# Antibody Fv mutations against an HTH arsR-type protein

The target was an HTH arsR-type domain-containing protein from a Planctomycetota bacterium.

Target sequence: MELDRLIHERVRLGIVSALAVNGSLTFTDLRSLLGTTDGNLSAHARRLEDAGYVLCRKTFEGRTPKTEYQLTDIGRQELNAYLNHMEAIIQATRD

Starting Fv, numbered sequentially along each chain: VH: QVHLVQSGAEVKKPGASVKVSCKASGYTSTYYAIHWVRQAPGQRLEWMGWILLQNGRTRYSQKFQDRVTITRDTSASTAYMELSSLRSEDTAVYYCALTLQVSPEPKIPIWGQGTMVTVSS VL: DIVMTQSPDSLAVSLGERATINCKSSQNLVYYFDQKNALAWYQQKPGQPPKLLFYWASTRASGVPDRFSGSGSGTDFTLTISSLQAEDVAVYYCHQYYNTPSTFGGGTKVEIK

Modelled complex:
Amino acid sequence: MELDRLIHERVRLGIVSALAVNGSLTFTDLRSLLGTTDGNLSAHARRLEDAGYVLCRKTFEGRTPKTEYQLTDIGRQELNAYLNHMEAIIQATRD
Amino acid sequence: QVHLVQSGAEVKKPGASVKVSCKASGYTSTYYAIHWVRQAPGQRLEWMGWILLQNGRTRYSQKFQDRVTITRDTSASTAYMELSSLRSEDTAVYYCALTLQVSPEPKIPIWGQGTMVTVSS
Amino acid sequence: DIVMTQSPDSLAVSLGERATINCKSSQNLVYYFDQKNALAWYQQKPGQPPKLLFYWASTRASGVPDRFSGSGSGTDFTLTISSLQAEDVAVYYCHQYYNTPSTFGGGTKVEIK
């Protein structure tokens, strides 16, 4: 029984969880929520994007460029599988 | 606005391979996942696998993973499904379906017209 | 794999009458964080690809007439056509996207009585 390696990492779990709750967040929003560096956030977000778990868009808020993230259907499905797996582990500790 | 056009019907003998194409027209983005789903005559739909057009990452149904290969050509906005070692039970209509990866809601799939593959001795 | 069981296999309904299609999954389809059911409904007419009617069990896809409704949760789901029209003659499939592989029900053929 193996947890999803992409999701089972402190920063990446934080990214997918924050996007699941908030729908869409900017890079700045995620950095603030997770308390991590720009480089670290960018590297972890790229891994999730390459796997198809998140979508990254370069957009504008007015005239200000922004990087915006969303959880994909694939990412949402895999986060749900991760959470089910964690619950199974928790239940096993109570038996 | 996005249309999926599949290659034409195929007749194959057992043991052969078939390669079906699926071209996305009216849209040039590579953000899409292309799914392949088949339907034997009078039977339910059966998911075979998907490909991410942006980077070519695939996932296959365990049932098909030894015989199916899904690929893409990003310059042509086209995905391909190749099924090898064909058997008579592989006779089906093969659909490609395009799903957006964007949340928070499930994608509204856009389906190709289907490609009939007939496997007969 | 999650098994999707539809009932009935076929039904005949008079024009203007109600058609009810049931779908049962072999396990709960509720996503933890969404609290929504990972279930879709499709309509398929002869010689055509499937057309999405509902997702999240009860959310109407764009362009689907008001006479269609989706309901249910957990393992039991229903598609209802409140007043059947001639163009509604088709096979209807439920589809779970809770896990991989996604799986479809066996279909329910709706005909005019």
């Amino acid at each position: 029984m193996e947890l999803d390696r992409l999701i089972h990492e402190r920063v990446r779990l934080g990214i997918v969880s924050a996007l699941a709750v908030n729908g869409s967040l900017t890079f700045t929003d995620l950095r603030s929520l997770l308390g991590t560096t720009d480089g670290n956030l960018s590297a972890h977000a790229r891994r999730l994007e390459d796997a198809g778990y998140v979508l990254c868009r370069k957009t504008f808020e007015g005239r200000t460029p922004k990087t915006e993230y969303q959880l994909t259907d694939i990412g949402r499905q895999e986060l749900n599988a991760y959470l089910n797996h964690m619950e199974a582990i928790i239940q096993a500790t109570r038996d | 606005q996005v249309h999926l056009v599949q290659s034409g019907a195929e007749v194959k003998k057992p043991g052969a391979s078939v390669k079906v194409s699926c071209k996305a027209s009216g849209y040039t983005s590579t953000y899409y996942a292309i799914h392949w789903v088949r339907q034997a005559p009078g039977q339910r739909l059966e998911w075979m696998g998907w490909i991410l057009l942006q980077n070519g990452r695939t996932r296959y149904s365990q049932k098909f993973q030894d015989r199916v290969t899904i690929t893409r050509d990003t310059s042509a906005s086209t995905a391909y499904m190749e099924l090898s070692s064909l058997r008579s039970e592989d006779t089906a209509v093969y659909y490609c379906a395009l799903t957006l990866q964007v949340s928070p809601e499930p994608k509204i799939p856009i389906w190709g017209q289907g490609t009939m593959v007939t496997v007969s001795s | 794999d999650i098994v999707m069981t539809q009932s009935p296999d076929s039904l005949a309904v008079s024009l203007g009458e109600r058609a009810t299609i049931n779908c049962k999954s072999s396990q709960n389809l509720v996503y933890y964080f969404d609290q929504k059911n990972a279930l879709a409904w499709y309509q398929q007419k002869p010689g055509q690809p499937p057309k999405l009617l509902f997702y999240w069990a009860s959310t109407r896809a764009s362009g689907v007439p008001d006479r269609f409704s989706g309901s249910g949760s957990g393992t039991d789901f229903t598609l209802t056509i409140s007043s059947l029209q001639a163009e509604d003659v088709a096979v209807y499939y439920c589809h779970q996207y809770y896990n991989t592989p996604s799986t479809f029900g066996g279909g329910t053929k709706v005909e005019i009585k």

All structures and outcomes here came from structure prediction, and no binding was measured.

## CDR-L3 and CDR-L1

The first variant was VL Tyr97Asn + VL Asn99Leu. VL Tyr97 had made a backbone hydrogen bond to target Gln77 (from here on, residues without VH or VL are the target's), while VL Asn99 only grazed it. The pair scored above the starting design and became the parent sequence. VL Asn97 hydrogen-bonded to Gln77, VL Leu99 packed against Ala81, and VL Tyr98 settled onto Asn80, although CDR-H3 lost some contacts with Leu71 and Asp73. Leucine plausibly suited the small nonpolar surface of Ala81, but neither mutation was tested alone.

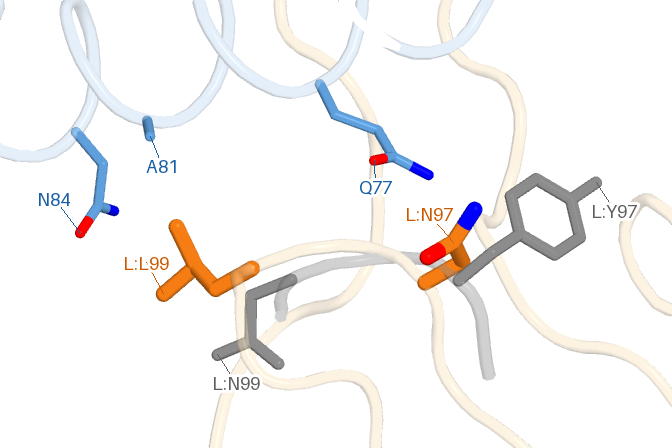
VL Tyr97Asn + VL Asn99Leu near Gln77, Ala81 and Asn84, with old side chains in gray, new ones in orange and target residues in blue. In every panel, a dashed line is a polar contact in that particular model; some don't hold up in repeat predictions, and the text doesn't count them.

VL Tyr31Phe removed the hydroxyl from a ring resting against Arg76 and Asn80. The variant scored level with the parent sequence and was not kept. Phenylalanine still covered Asn80 but no longer Arg76, suggesting that neither the hydroxyl nor that contact counted for much.

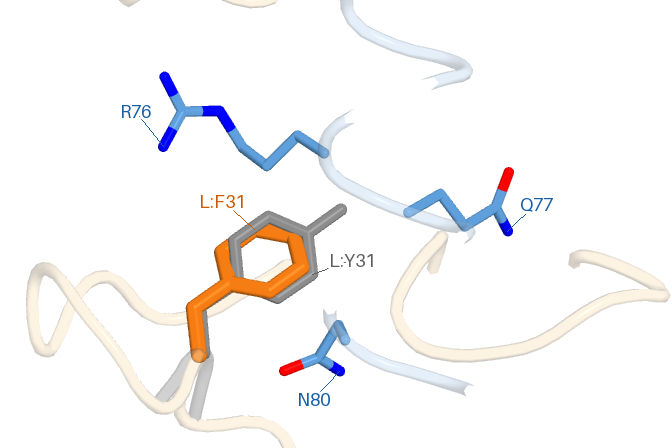
VL Tyr31Phe beside Arg76, Gln77 and Asn80.

VL Tyr98Gln replaced a residue that both packed on Asn80 and made a backbone hydrogen bond to it. The modelled interface deteriorated. Glutamine offered a hydrogen bond to Asn80, but the packing and the backbone bond were gone. A flexible amide was apparently a poor substitute for a broad ring.

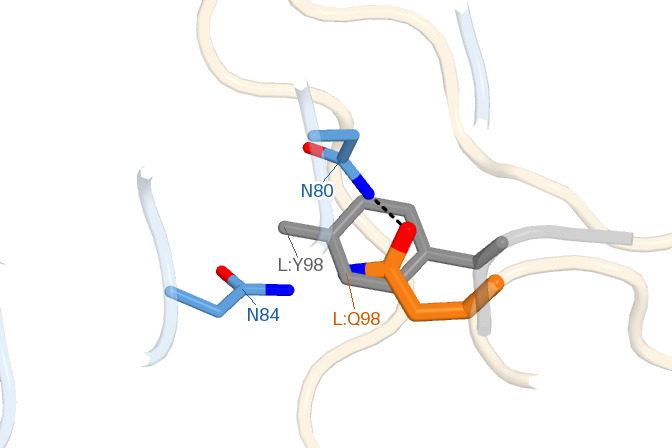
VL Tyr98Gln with Asn80 and Asn84.

## CDR-H2 and CDR-L1

In VH Asn55Tyr + VL Phe33His, the original asparagine had hydrogen-bonded to the Asp50 backbone, and the phenylalanine had lain against Ala20, Arg76 and Leu79. The result was essentially unchanged, so the parent sequence stayed. VH Tyr55 packed on Asp50 instead, and VL His33 kept Ala20 and Arg76 but let go of Leu79. Elsewhere, VH Gln101 gained a backbone-to-backbone bond with Asp73, while VL Asn97 lost its bond to Gln77. These changes may have cancelled out.

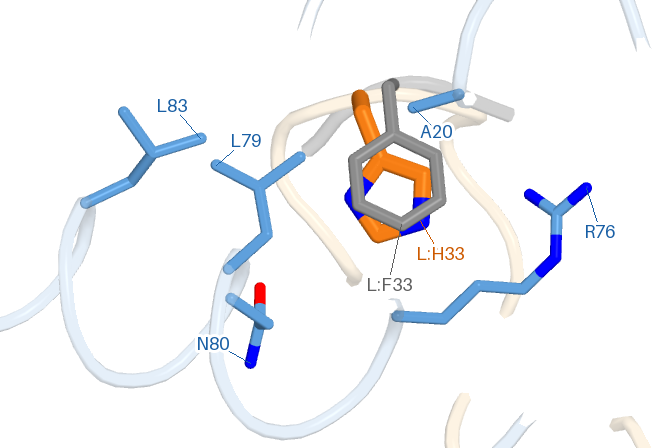
VL Phe33His among Ala20, Arg76, Leu79, Asn80 and Leu83.

VL Tyr32Ile changed a residue that packed on Asn80, Leu83, Asn84 and Glu87 and hydrogen-bonded to all but Leu83. This variant tied with the parent sequence and was set aside. Isoleucine only brushed Asn84 and Glu87, and VH Arg57 lost a bond to the Ala51 backbone. The contacts did not explain why so much could go at no apparent cost.

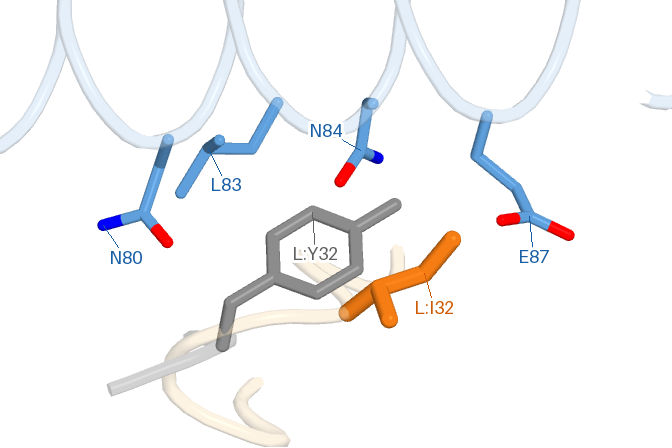
VL Tyr32Ile facing Asn80, Leu83, Asn84 and Glu87.

VL Asp34Gly removed a side chain that formed a salt bridge with Arg76. The modelled interface held steady, and the mutation was not adopted. Glycine made no lasting contact. VH Tyr31 reached Gly52, VL Leu99 gained a backbone bond to Gln77, and VH Gln101 left Ile74. Salt bridges near water often contribute little, which may have been the case here.

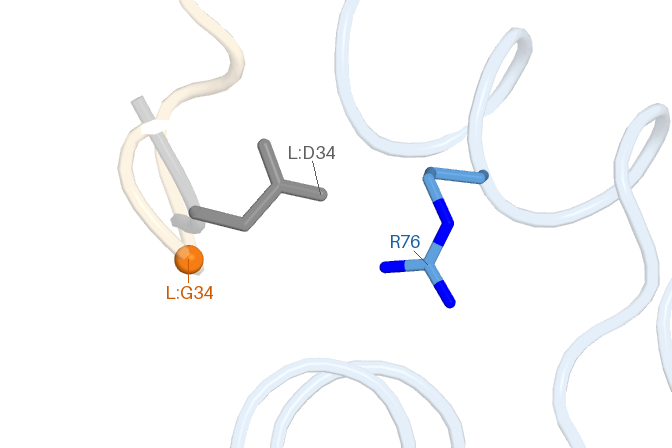
VL Asp34Gly opposite Arg76.

VL Ala38Tyr put a large ring at a position with no stable target contact. The modelled interface improved, and this variant became the parent sequence. VL Tyr38 packed against Arg76, VL Asn97 gained backbone hydrogen bonds to Arg76 and Gln77, and VL Leu99 extended onto Asn80. Meanwhile, VL Tyr32 lost its backbone bond to Asn80 and its packing on Leu83 and Asn84. Aromatic rings pair well with arginine, and this one probably filled empty space and helped seat CDR-L3 against the helix.

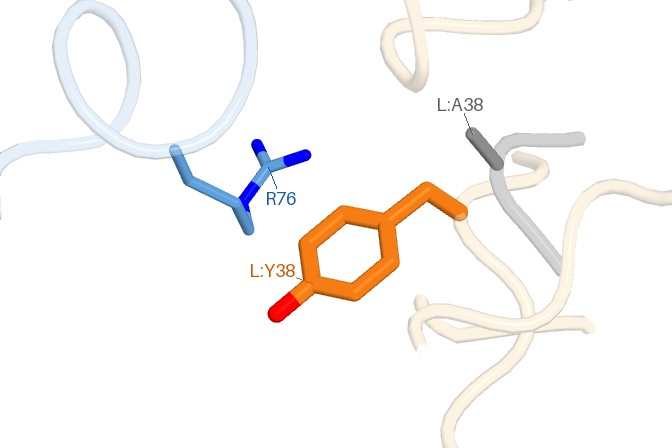
VL Ala38Tyr next to Arg76.

## The helix face from Ile74 to Asn84

VH Trp50Val + VL Leu99Trp shrank a residue packed on Ile74 and enlarged one packed on Asn80 and Ala81. The combination scored far below the parent sequence. VH Val50 hardly reached Ile74, and VL Trp99 lay on Ala81 and Asn84, leaving Asn80. New contacts of VH Tyr31 with Arg57, VH Leu52 with Gly52 and VH Gln54 with Leu55 did not compensate. Uncovering Ile74, crowding the helix, or both could have been responsible.

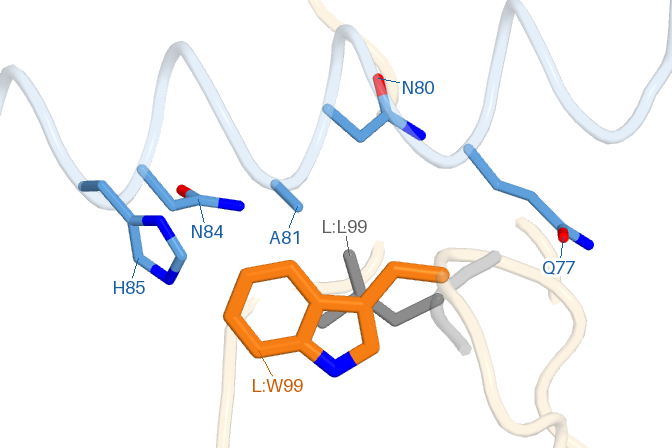
VL Leu99Trp alongside Gln77, Asn80, Ala81, Asn84 and His85.

VL Tyr98Leu placed an aliphatic side chain where tyrosine had packing and a backbone hydrogen bond with Asn80. The modelled interface deteriorated sharply. Leucine still packed on Asn80, but the backbone bond disappeared, as did the packing of VH Lys107 on Asp73. Taken with the glutamine variant, this suggested that the site needed the ring's flat shape, which may also have held the loop in position.

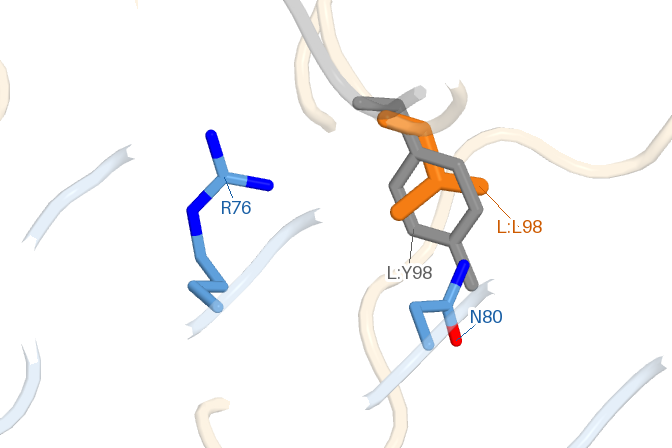
VL Tyr98Leu near Arg76 and Asn80.

VL Leu99Glu introduced a charge at the residue covering Asn80 and Ala81. It scored below the parent sequence. Glutamate kept both contacts and added a hydrogen bond to Asn84. VL Tyr98 gained a backbone bond to Arg76 and VH Arg59 packed on Glu78, but VL Asn97 lost its backbone bond to Gln77, and VL Thr100 switched its bond from Gln77 to Glu78. Stripping water from a carboxylate beside Ala81, along with the looser hold on Gln77, probably outweighed the additions.

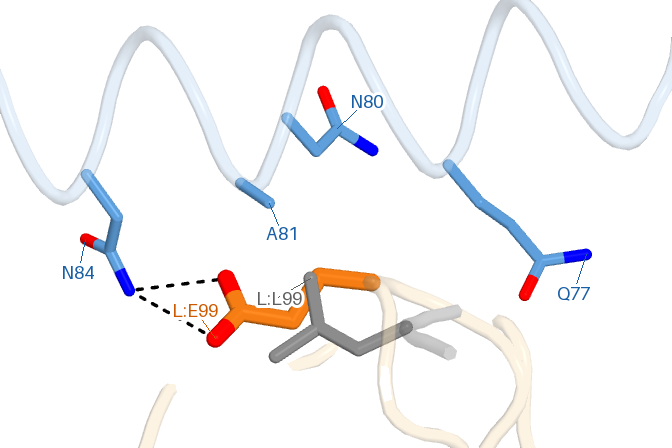
VL Leu99Glu with Gln77, Asn80, Ala81 and Asn84.

## CDR-H3 and the light-chain loops

VH Gln101Met altered a residue lying against Thr72 and Ile74. The variant scored above the parent sequence and replaced it. Methionine packed on Gly52 and Thr72 and formed a backbone-to-backbone hydrogen bond with Asp73, although the Ile74 contact and the packing of VH Lys107 on Asp73 were lost. A flexible, nonpolar chain likely fitted the space by Gly52 while letting the backbones meet.

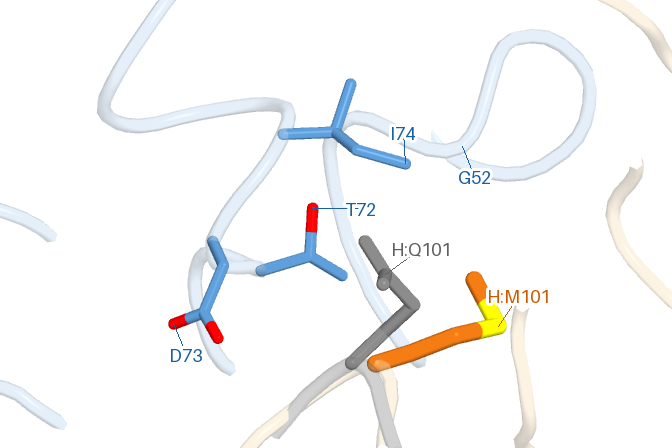
VH Gln101Met among Gly52, Thr72, Asp73 and Ile74.

VH Met101Tyr then put a ring at that same site, where methionine touched Gly52, Thr72 and Asp73. It scored far below the new parent sequence. Only the Thr72 contact survived, and neighbouring VH Val102 came away from Leu55, Gln70 and Thr72. The bulky, rigid side chain seemed to have displaced this stretch of the loop.

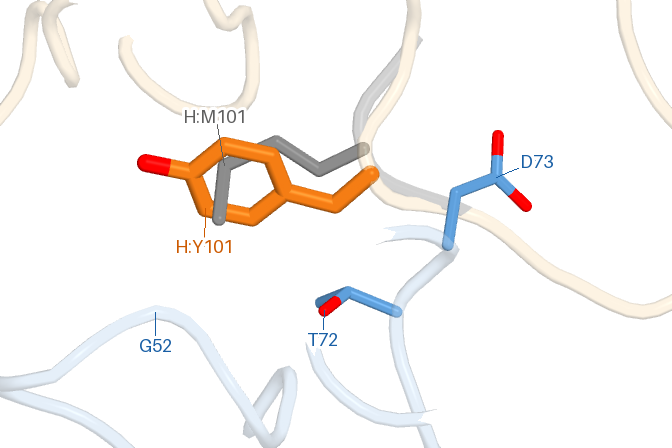
VH Met101Tyr with Gly52, Thr72 and Asp73.

With VL Tyr98Asn, a short amide replaced the ring that was packed and backbone-bonded to Asn80. The modelled interface deteriorated. Asparagine preserved the backbone bond and added another hydrogen bond to Asn80, and VL Phe33 reached Leu83, but the packing on Asn80 vanished. Since leucine had kept the packing and asparagine the backbone bond, tyrosine's advantage probably lay in supplying both.

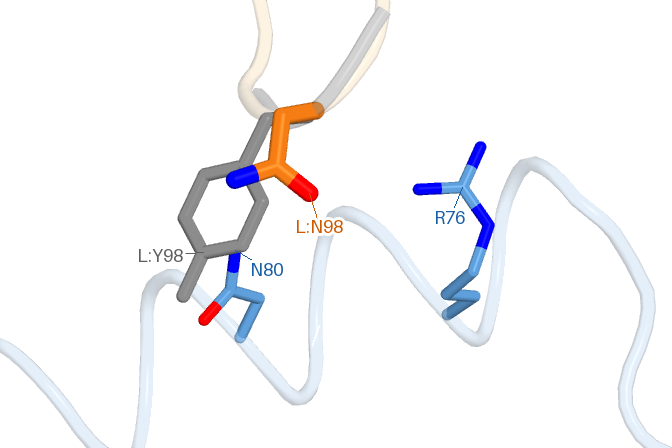
VL Tyr98Asn beside Arg76 and Asn80.

VH Leu100Glu changed a residue that only skimmed Asp73. It scored about even with the parent sequence and was not retained. Glutamate made similarly little contact, and VH Val102 lost its packing on Gln70. The charge was presumably too far from the target to matter.

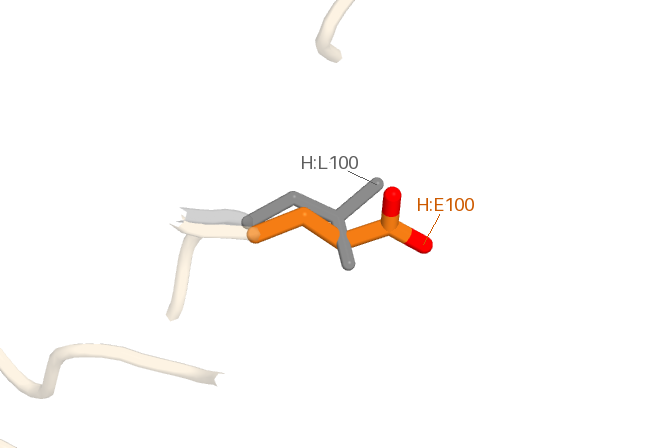
VH Leu100Glu, with no target residue close enough to be drawn.

VL Gln35Lys affected a CDR-L1 residue without any consistent target contact. The modelled interface was effectively unchanged, and the parent sequence stood. Lysine found no partner either, as might be expected outside the contact surface.

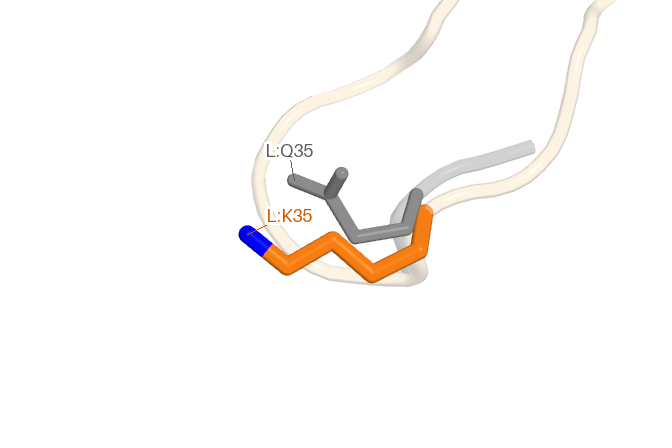
VL Gln35Lys, with no target residue near enough to show.

## The assembled interface

The best design carried VH Gln101Met + VL Ala38Tyr + VL Tyr97Asn + VL Asn99Leu. It scored far above the starting design, and its interface was predicted with confidence.

Final Fv: VH: QVHLVQSGAEVKKPGASVKVSCKASGYTSTYYAIHWVRQAPGQRLEWMGWILLQNGRTRYSQKFQDRVTITRDTSASTAYMELSSLRSEDTAVYYCALTLMVSPEPKIPIWGQGTMVTVSS VL: DIVMTQSPDSLAVSLGERATINCKSSQNLVYYFDQKNYLAWYQQKPGQPPKLLFYWASTRASGVPDRFSGSGSGTDFTLTISSLQAEDVAVYYCHQNYLTPSTFGGGTKVEIK

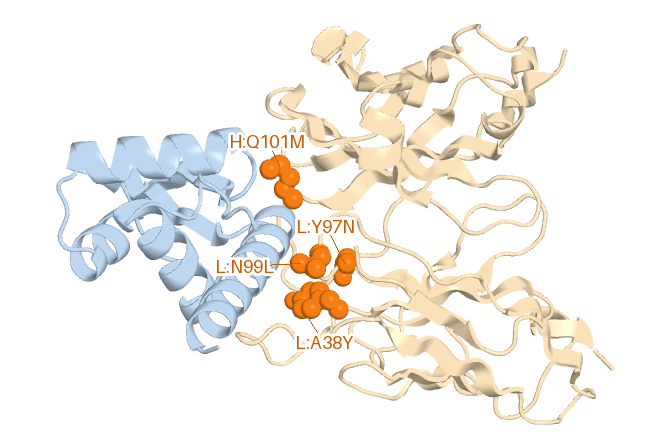
The whole final complex, with the target in pale blue, the binder in pale orange and side chains that differ from the start as orange spheres.

## What this target wants

The predictions favored a close fit to the helix face bearing Arg76, Gln77, Asn80 and Ala81. That meant tyrosine at VL 38 against Arg76, tyrosine at VL 98 against Asn80, and leucine at VL 99 over Asn80 and Ala81. VL Asn97 and VL Thr100 supplied hydrogen bonds along the same helix, though the asparagine's own contribution was never isolated.

On the heavy-chain side, they favored a flexible, nonpolar methionine at VH 101, fitted against Gly52 and Thr72 and backbone-bonded to Asp73, with VH Val102 on Leu55, Gln70 and Thr72. VH Trp50 on Ile74 and the salt bridge from VH Arg59 to Glu78 were also present in the best design, but neither was tested alone.

The modelled results argued against amides or leucine at VL 98, glutamate at VL 99, tyrosine at VH 101, and the combination VH Trp50Val + VL Leu99Trp. The substitutions tried at VL 31, 32, 34 and 35 and at VH 100 made little difference. Overall, the predictions favored well-fitted packing supported by backbone hydrogen bonds over additional polar side-chain contacts.